A minibinder for a Sphingomonadaceae thioesterase domain

Our target was a thioesterase domain-containing protein from the Sphingomonadaceae. The site was a face of beta strands and their adjoining loops, where greasy side chains lay among several arginines. Every structure and every effect on binding I describe was computed, and none was measured.

The target sequence: MDTTPAAMPPDAGWQVWEHDDPFEAANTRIFRATAFTPSEEELVRIGCRVLPANCNFLGGGHGGFIATLLDIAMGRNVLAATGTQGAPTVSMTVDFLRGAVAGDWLESRARLLRRTRRLAFSDAILVGPKGIVARGNGVFAIPQPGT

The starting binder, a helical design of 71 residues: DDDEDEEALRAMRAANDIFLDFLDREYDPDDEEGDAQAISVYTTLHRGAAAGASSDELRDAAEDVVDDFRR

Predicted structure:
Amino acid sequence: MDTTPAAMPPDAGWQVWEHDDPFEAANTRIFRATAFTPSEEELVRIGCRVLPANCNFLGGGHGGFIATLLDIAMGRNVLAATGTQGAPTVSMTVDFLRGAVAGDWLESRARLLRRTRRLAFSDAILVGPKGIVARGNGVFAIPQPGT
Amino acid sequence: DDDEDEEALRAMRAANDIFLDFLDREYDPDDEEGDAQAISVYTTLHRGAAAGASSDELRDAAEDVVDDFRR
Repeated sequence: MDTTPAAMPPDAGWQVWEHDDPFEAANTRIFRATAFTPSEEELVRIGCRVLPANCNFLGGGHGGFIATLLDIAMGRNVLAATGTQGAPTVSMTVDFLRGAVAGDWLESRARLLRRTRRLAFSDAILVGPKGIVARGNGVFAIPQPGT
Repeated sequence: DDDEDEEALRAMRAANDIFLDFLDREYDPDDEEGDAQAISVYTTLHRGAAAGASSDELRDAAEDVVDDFRR
């Protein structure tokens, strides 16, 4: 089975996110924005092209795949803002607003709303060619020394 | 379309504003139930926003969660 990602056209402002996350490596190819002005709340944007393997039997982007992109977007933004090595998801809500299809380019807009000593509260939307595909809200654990 | 997207963003913003106010006024990181309360307030607000609750209804729902944790 050939798992080689399809080559993306050279697009200014996006770069393959090279990292060693085994779930992401096995299930999707994530891009990070490079032509993007970070803020205090949004430090990272991810992009992903919907592949046929990301779709359900009706041809729409699988709800689990969409939820995965939101979790990655929020989680990576939390990691960038906190400087920690991990931030496990504690709770996440996802509202599916619009379908996606194979070939769609999806981009995240994630924000860190607030962090406390032990928790990070984040939201995100996932944007496709026709507008907002989904929105998510997540709570992430911030690792504590000695825990 | 653009109008539906703007409504979703407005609802998300309203829930977040109420949550940030809760964190400033009520949240106590030294309370053993403080984190569970904050998680519950956050999720309650966003479920209410997704369901079309008004800002007043969202505030009331958040206050109910806070009251439940005090009891």

The binder's first helix ran from the target's Arg98 and Ile132, across Ile125 and Leu113, to Arg114. A loop then passed the target's Thr116 to Arg118, and the second helix came back over Leu119, Phe121, Val139 and Asn137. Each mutant was built from, and compared with, the best design so far, which I call the baseline.

1. The way I see it, tyrosine in place of the binder's Arg47 was a predicted loss for binding. Neither side chain at this second-helix position kept up any contact with the target, so the contacts offered no explanation. We stayed with the starting design.

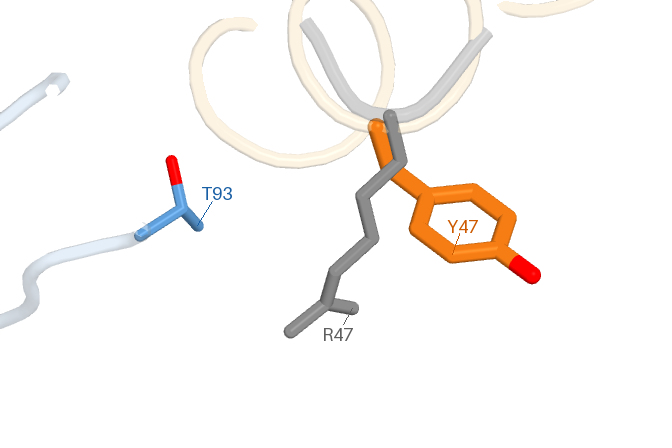
Tyrosine in place of Arg47 near the target's Thr93, with the old side chain gray, the new one orange and target residues blue, as in all the close-ups. The close-ups each come from a single predicted structure, whose polar contacts are dashed; the text follows the consensus of the predictions, so the two can differ.

2. We scored glutamine in place of the binder's Thr43, and the computed verdict was inconsequential. Threonine, on the second helix, only grazed the target's Ser91, whereas the longer glutamine hydrogen-bonded to it. A bond like this may merely replace one with water, for little net gain. Threonine stayed.

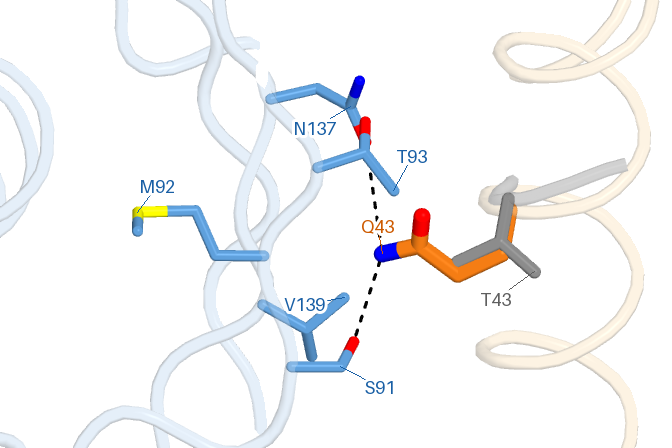
Glutamine in place of Thr43, with the target's Ser91, Thr93, Asn137 and Val139.

3. Once tryptophan was put in place of Asp5, the binder was predicted to grip far more loosely than the baseline. Early in the first helix, the aspartate had formed a salt bridge with the target's Arg98, touched Ile132 and hydrogen-bonded to its backbone. Tryptophan still rested against Ile132 but made neither polar link. I infer that greasy bulk was no substitute for a well-placed carboxylate, which we kept.

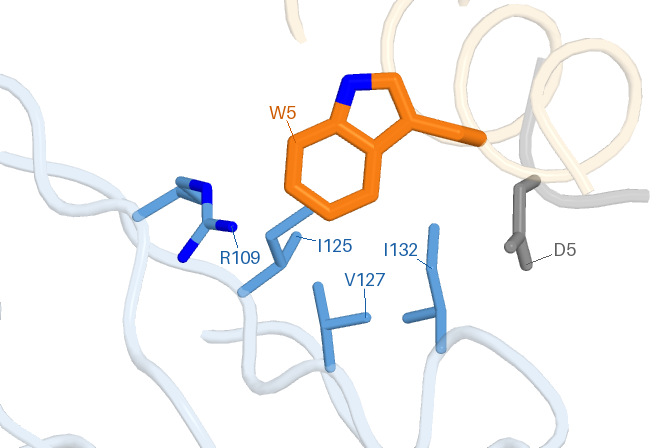
Tryptophan in place of Asp5, with the old binder laid onto the new pose and the target's Arg109, Ile125, Val127 and Ile132.

4. From what the model said, glutamate in place of the binder's Tyr42 likely diminished binding a great deal. Reaching from the second helix, the tyrosine lay against the target's Leu113, Phe121, Asn137 and Val139 and hydrogen-bonded to the backbone of Ser122. Glutamate retained only the Phe121 contact. Trading a broad ring for a charge on this largely nonpolar patch probably explained the drop, and tyrosine remained.

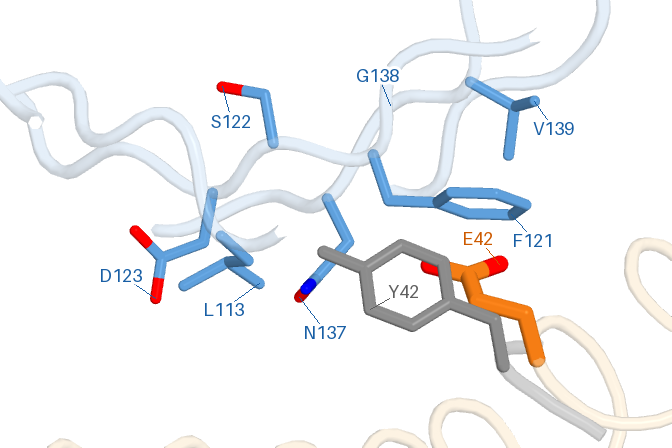
Glutamate in place of Tyr42, with the target's Leu113, Phe121, Ser122, Asn137 and Val139.

5. For the mutant with tyrosine in place of the binder's Ile39, the predicted affinity declined. This second-helix isoleucine nestled against the target's Leu119 and Val139. Tyrosine kept Val139 but exchanged Leu119 for Ser91. The binder's Tyr27 and Asp35 gained hydrogen bonds to the target's Thr116 to Arg118 loop, yet that did not rescue it. A compact side chain seemed the better fit, and the baseline stood.

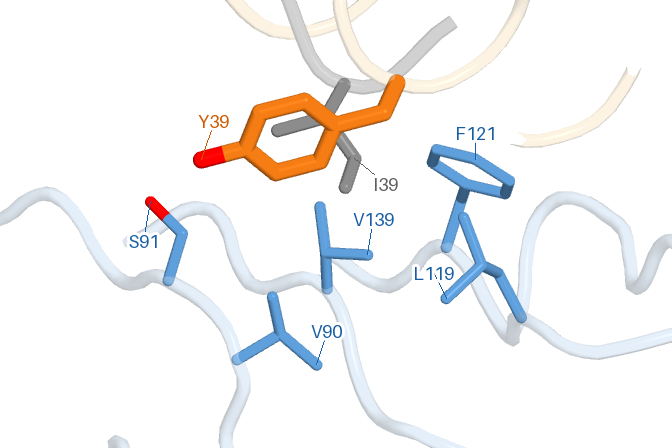
Tyrosine in place of Ile39, with the target's Ser91, Leu119, Phe121 and Val139.

6. As I read it, lysine in place of the binder's Leu9 was a loss for modelled binding. From the first helix, leucine touched the target's Ile125 and Ile132, while lysine reached only Ile132. A new backbone hydrogen bond from the binder's Asp1 to the target's Arg98 did not compensate. A charged tip presumably suited these isoleucines poorly, and lysine was dropped.

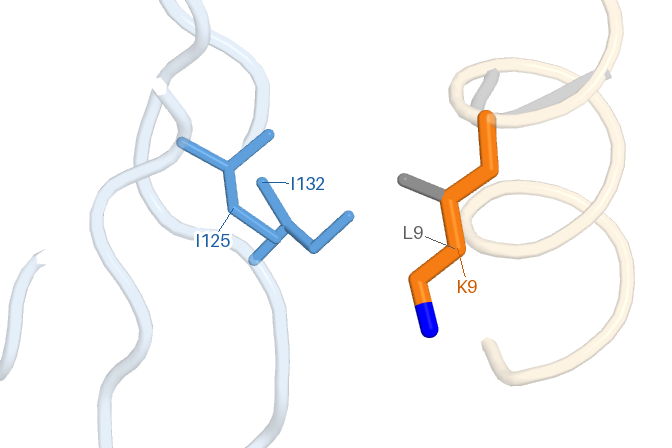
Lysine in place of Leu9, with the target's Ile125 and Ile132.

7. We scored lysine in place of the binder's Leu20, glutamate in place of Pro29 and tryptophan in place of Ile39 together, and the computed verdict was strongly detrimental. Lys20, on the first helix, kept leucine's contacts with the target's Leu113 and Arg114 and formed a salt bridge with its Glu41, but brought positive charge close to Arg114. In the loop, Glu29 lost the backbone hydrogen bond to the target's Arg118 and only brushed Arg117. Trp39 added the target's Val90 and Ser91 to isoleucine's partners. Repulsion, the lost bond or excess bulk could each have hurt, and none of the mutations was kept.

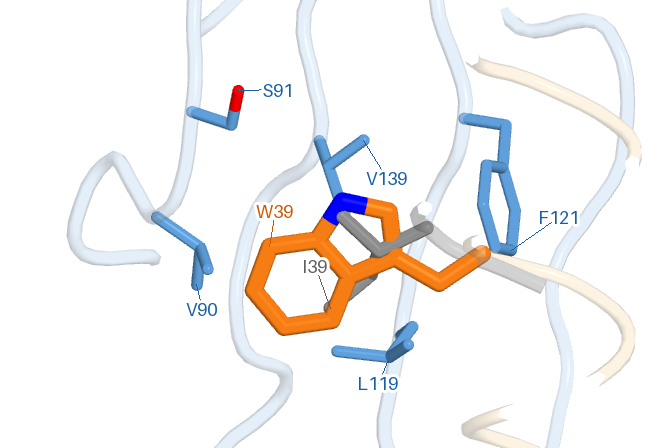
Tryptophan in place of Ile39, with the target's Val90, Ser91, Leu119 and Val139.

8. With glutamate in place of Asp5, the binder was expected to hold the target more loosely than the baseline. Glutamate preserved both links to the target's Ile132 and also touched Gly131, but the Arg98 salt bridge disappeared. So did the backbone hydrogen bond from the binder's Ala8 to the target's Arg135. The charge was unchanged, which suggests that side-chain length mattered too. Aspartate stayed.

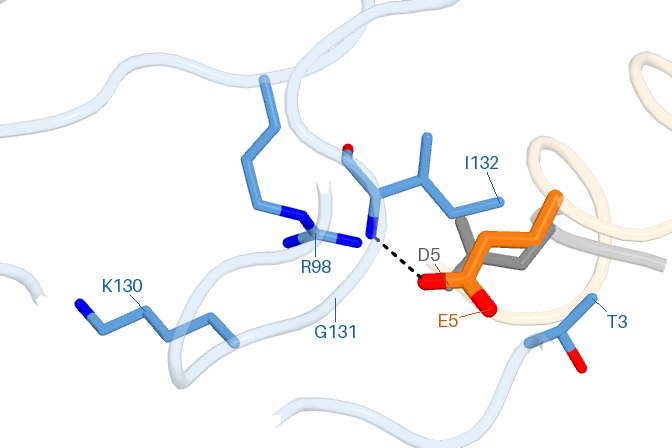
Glutamate in place of Asp5, with the target's Arg98, Gly131 and Ile132.

9. According to the model, lysine in place of the binder's Ala8, arginine in place of Asp35 and asparagine in place of Arg47 likely weakened binding greatly. Lys8, on the first helix, kept the backbone bond to the target's Arg135 and reached Leu97, while Asn47 just skimmed the target's Thr93. On the second helix, Arg35 still touched the target's Leu119, but a salt bridge with Arg118 became a meeting of like charges. That reversal is my main suspect, although it was not tested alone. We discarded the set.

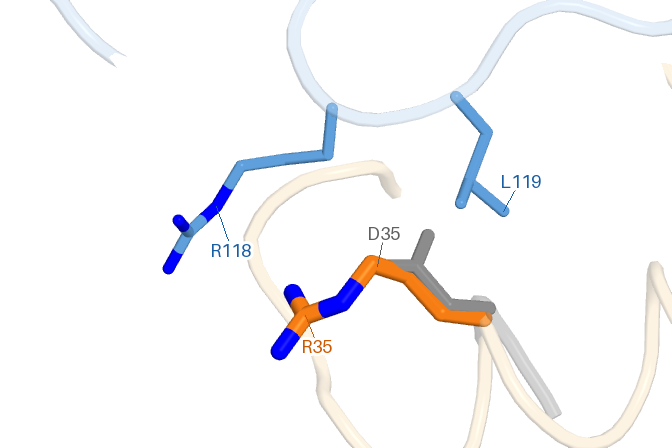
Arginine in place of Asp35, with the target's Arg118 and Leu119.

10. For phenylalanine in place of the binder's Leu23, histidine in place of Asp24 and alanine in place of His46, the predicted affinity fell steeply. Late in the first helix, Leu23 had leaned on the target's Arg114 and Asp24 had formed a salt bridge with it. His46, on the second helix, had touched and hydrogen-bonded to the target's Asn137. The mutant could not be placed reliably, so I can only suspect that disturbing both helices was too much. The baseline was unchanged.

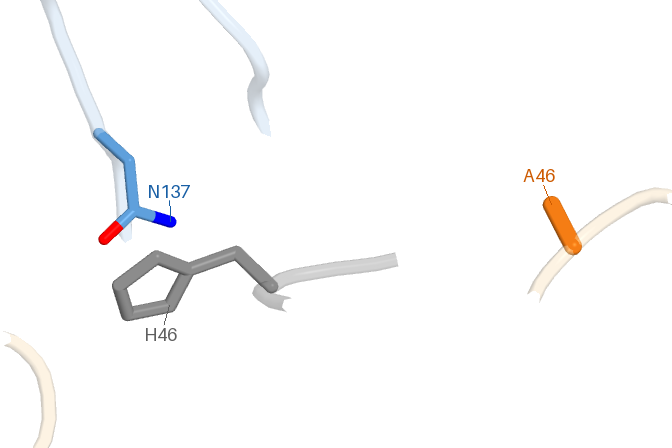
Alanine in place of His46, with the mutant laid onto the earlier design's pose beside the target's Asn137.

11. To my eye, asparagine in place of the binder's Leu23, serine in place of Tyr42 and histidine in place of Thr43 added up to a large predicted loss. Asn23 still touched the target's Arg114, and His43 gained a hydrogen bond to its Ser91. Ser42, however, kept only the target's Phe121, just as glutamate had. Losing the ring was plausibly the main cost, though the mutations came together, and all were left behind.

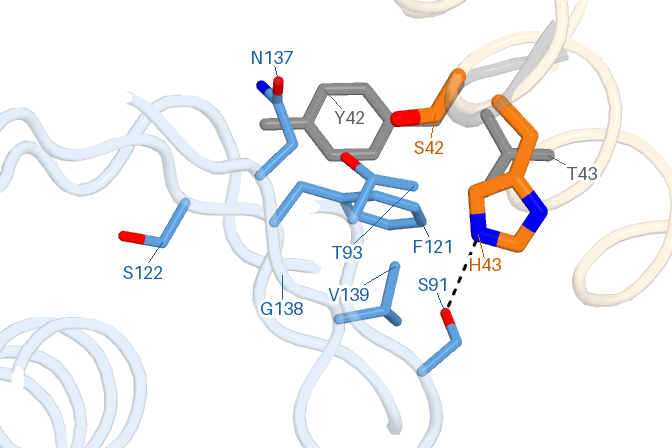
Serine in place of Tyr42 and histidine in place of Thr43, with the target's Ser91, Phe121, Asn137 and Val139.

12. We scored valine in place of the binder's Ala8, and the computed verdict was beneficial. Alanine had offered a backbone hydrogen bond to the target's Arg135. Valine gave that up but settled against the target's Leu97, Ile132 and Arg135, and the binder's Asp1 gained a backbone bond to the target's Arg98. I infer that the small branched side chain filled a greasy gap. This mutant became the baseline.

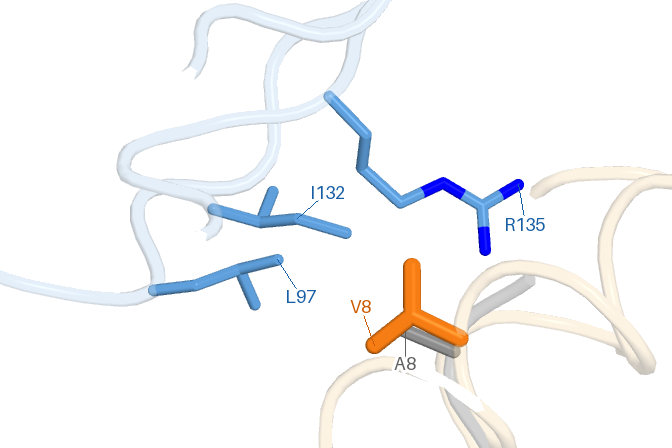
Valine in place of Ala8, with the target's Leu97, Ile132 and Arg135.

13. Once glutamine was put in place of Thr43 on this new baseline, the binder was predicted to grip about as tightly as before. A glancing touch on the target's Ser91 again became a hydrogen bond, and the binder's Tyr42 regained contact with the target's Leu113. Those additions apparently counted for little, and threonine stayed.

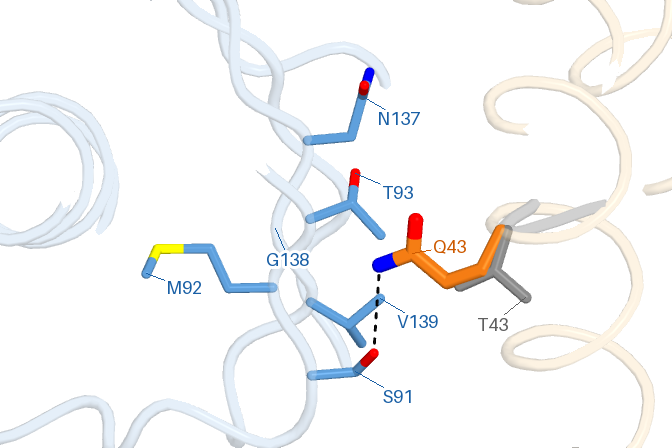
Glutamine in place of Thr43, with the target's Ser91, Thr93, Asn137 and Val139.

14. From what the model said, isoleucine in place of the binder's Leu9, glycine in place of Ala50 and leucine in place of Ala61 likely enhanced binding. In this baseline Leu9 touched only the target's Ile132, whereas isoleucine reached Ile125 as well. Position 50, on the second helix, grazed the target's Asp95 and Arg135 either way, and position 61, on the third, stayed clear of the target. Snugger packing at position 9 is a tempting explanation, but no mutant isolated it. All three mutations entered the baseline.

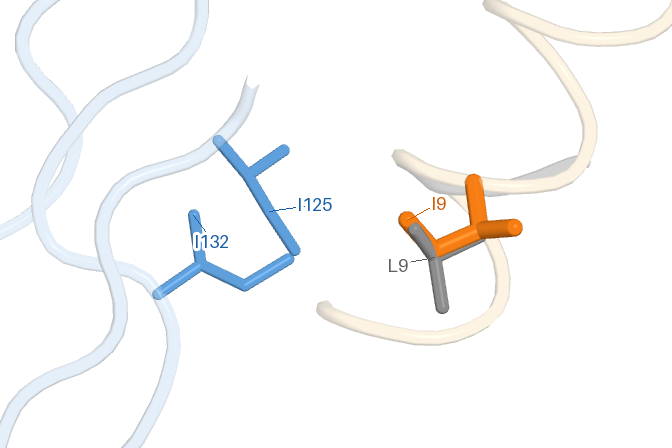
Isoleucine in place of Leu9, with the target's Ile125 and Ile132.

15. For lysine in place of the binder's Val8, tyrosine in place of Phe19 and leucine in place of Asp30, the computed affinity dropped sharply. Val8 had sat among the target's Leu97, Ile132 and Arg135, Phe19 had met its Phe121 from the first helix, and Asp30 in the loop had only brushed its Arg117. No trustworthy arrangement of the complex emerged. Adding polar groups at greasy contacts may have been to blame, and we kept the baseline.

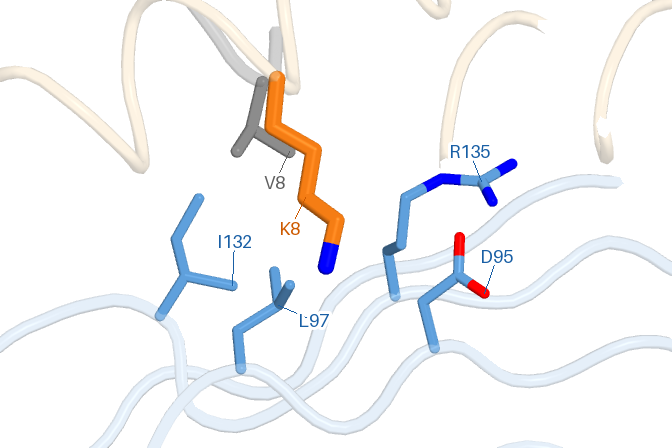
Lysine in place of Val8, with the mutant laid onto the earlier design's pose beside the target's Leu97, Ile132 and Arg135.

16. The way I see it, leucine in place of the binder's Phe19, phenylalanine in place of Tyr27 and arginine in place of Tyr42 made for a major loss in predicted binding. Leu19 scarcely reached the target's Phe121, while Phe27 held the loop's contact with the target's Thr116. Arg42 still lay against the target's Phe121, Asn137 and Val139, trading the Ser122 backbone bond for bonds to Ser91 and Asn137. The binder's Glu4 gained a salt bridge with the target's Arg98, and its His46 switched hydrogen-bond partners from the target's Arg135 to Thr93. The new polar links perhaps could not repay the loss of aromatic rings around Phe121. Nothing was carried forward.

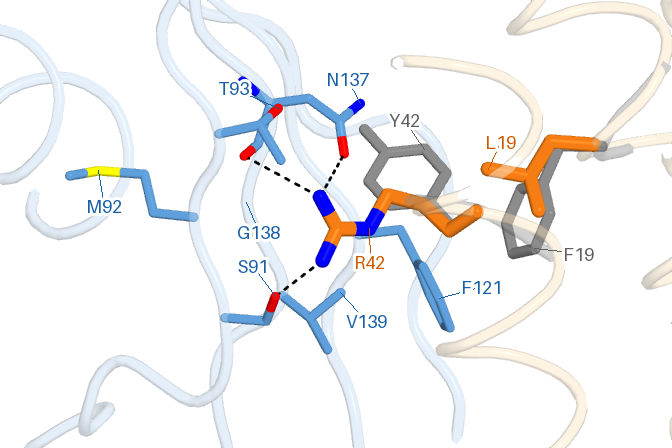
Arginine in place of Tyr42 and leucine in place of Phe19, with the target's Ser91, Phe121, Asn137 and Val139.

17. We scored proline in place of the binder's Tyr27, leucine in place of Asp35 and valine in place of Phe69, and the computed verdict was severely detrimental. Pro27 lost touch with the target's Thr116, and Leu35 lay against the target's Arg118 and Leu119 without the salt bridge. The binder's Asp30 gained hydrogen bonds to the target's Thr116 and Arg117. Position 69, on the third helix, had no lasting target contact either way, though shrinking it might have loosened the binder's own fold. The blame could not be divided, and the baseline stood.

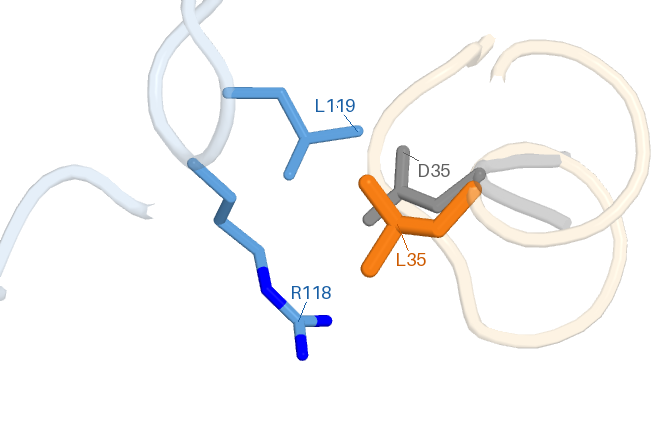
Leucine in place of Asp35, with the target's Arg118 and Leu119.

The best design overall was mutant 14, which differed from the start by Val8, Ile9, Gly50 and Leu61. It was predicted to bind better than the starting design, and its interface was modelled with confidence.

Its sequence: DDDEDEEVIRAMRAANDIFLDFLDREYDPDDEEGDAQAISVYTTLHRGAGAGASSDELRDLAEDVVDDFRR

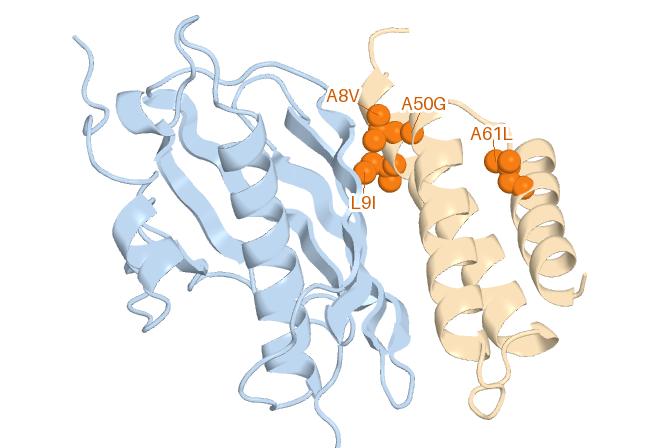
The whole final complex, with the target pale blue, the binder pale orange and the side chains that differ from the start as orange spheres.

So what did this target want? The predictions favored a nonpolar center bordered by acids. On the binder, that meant valine at position 8 and an aliphatic residue at 9 against the target's Leu97, Ile125 and Ile132, compact isoleucine at 39 against its Leu119 and Val139, and above all tyrosine at 42 over its Phe121. The binder's Met12, Asn16, Phe19, Leu20, Leu23, Tyr27 and His46 rounded out the interface, though none was tested alone.

At the border, the predictions favored the binder's Asp5 opposite the target's Arg98, where even glutamate fell short. Mutants with several changes also pointed, less firmly, to keeping Asp24 opposite the target's Arg114 and Asp35 opposite its Arg118. They argued against charges on the greasy patches, large rings at position 39 and positive side chains facing those arginines. An extra hydrogen bond from position 43 to the target's Ser91 brought no clear predicted gain.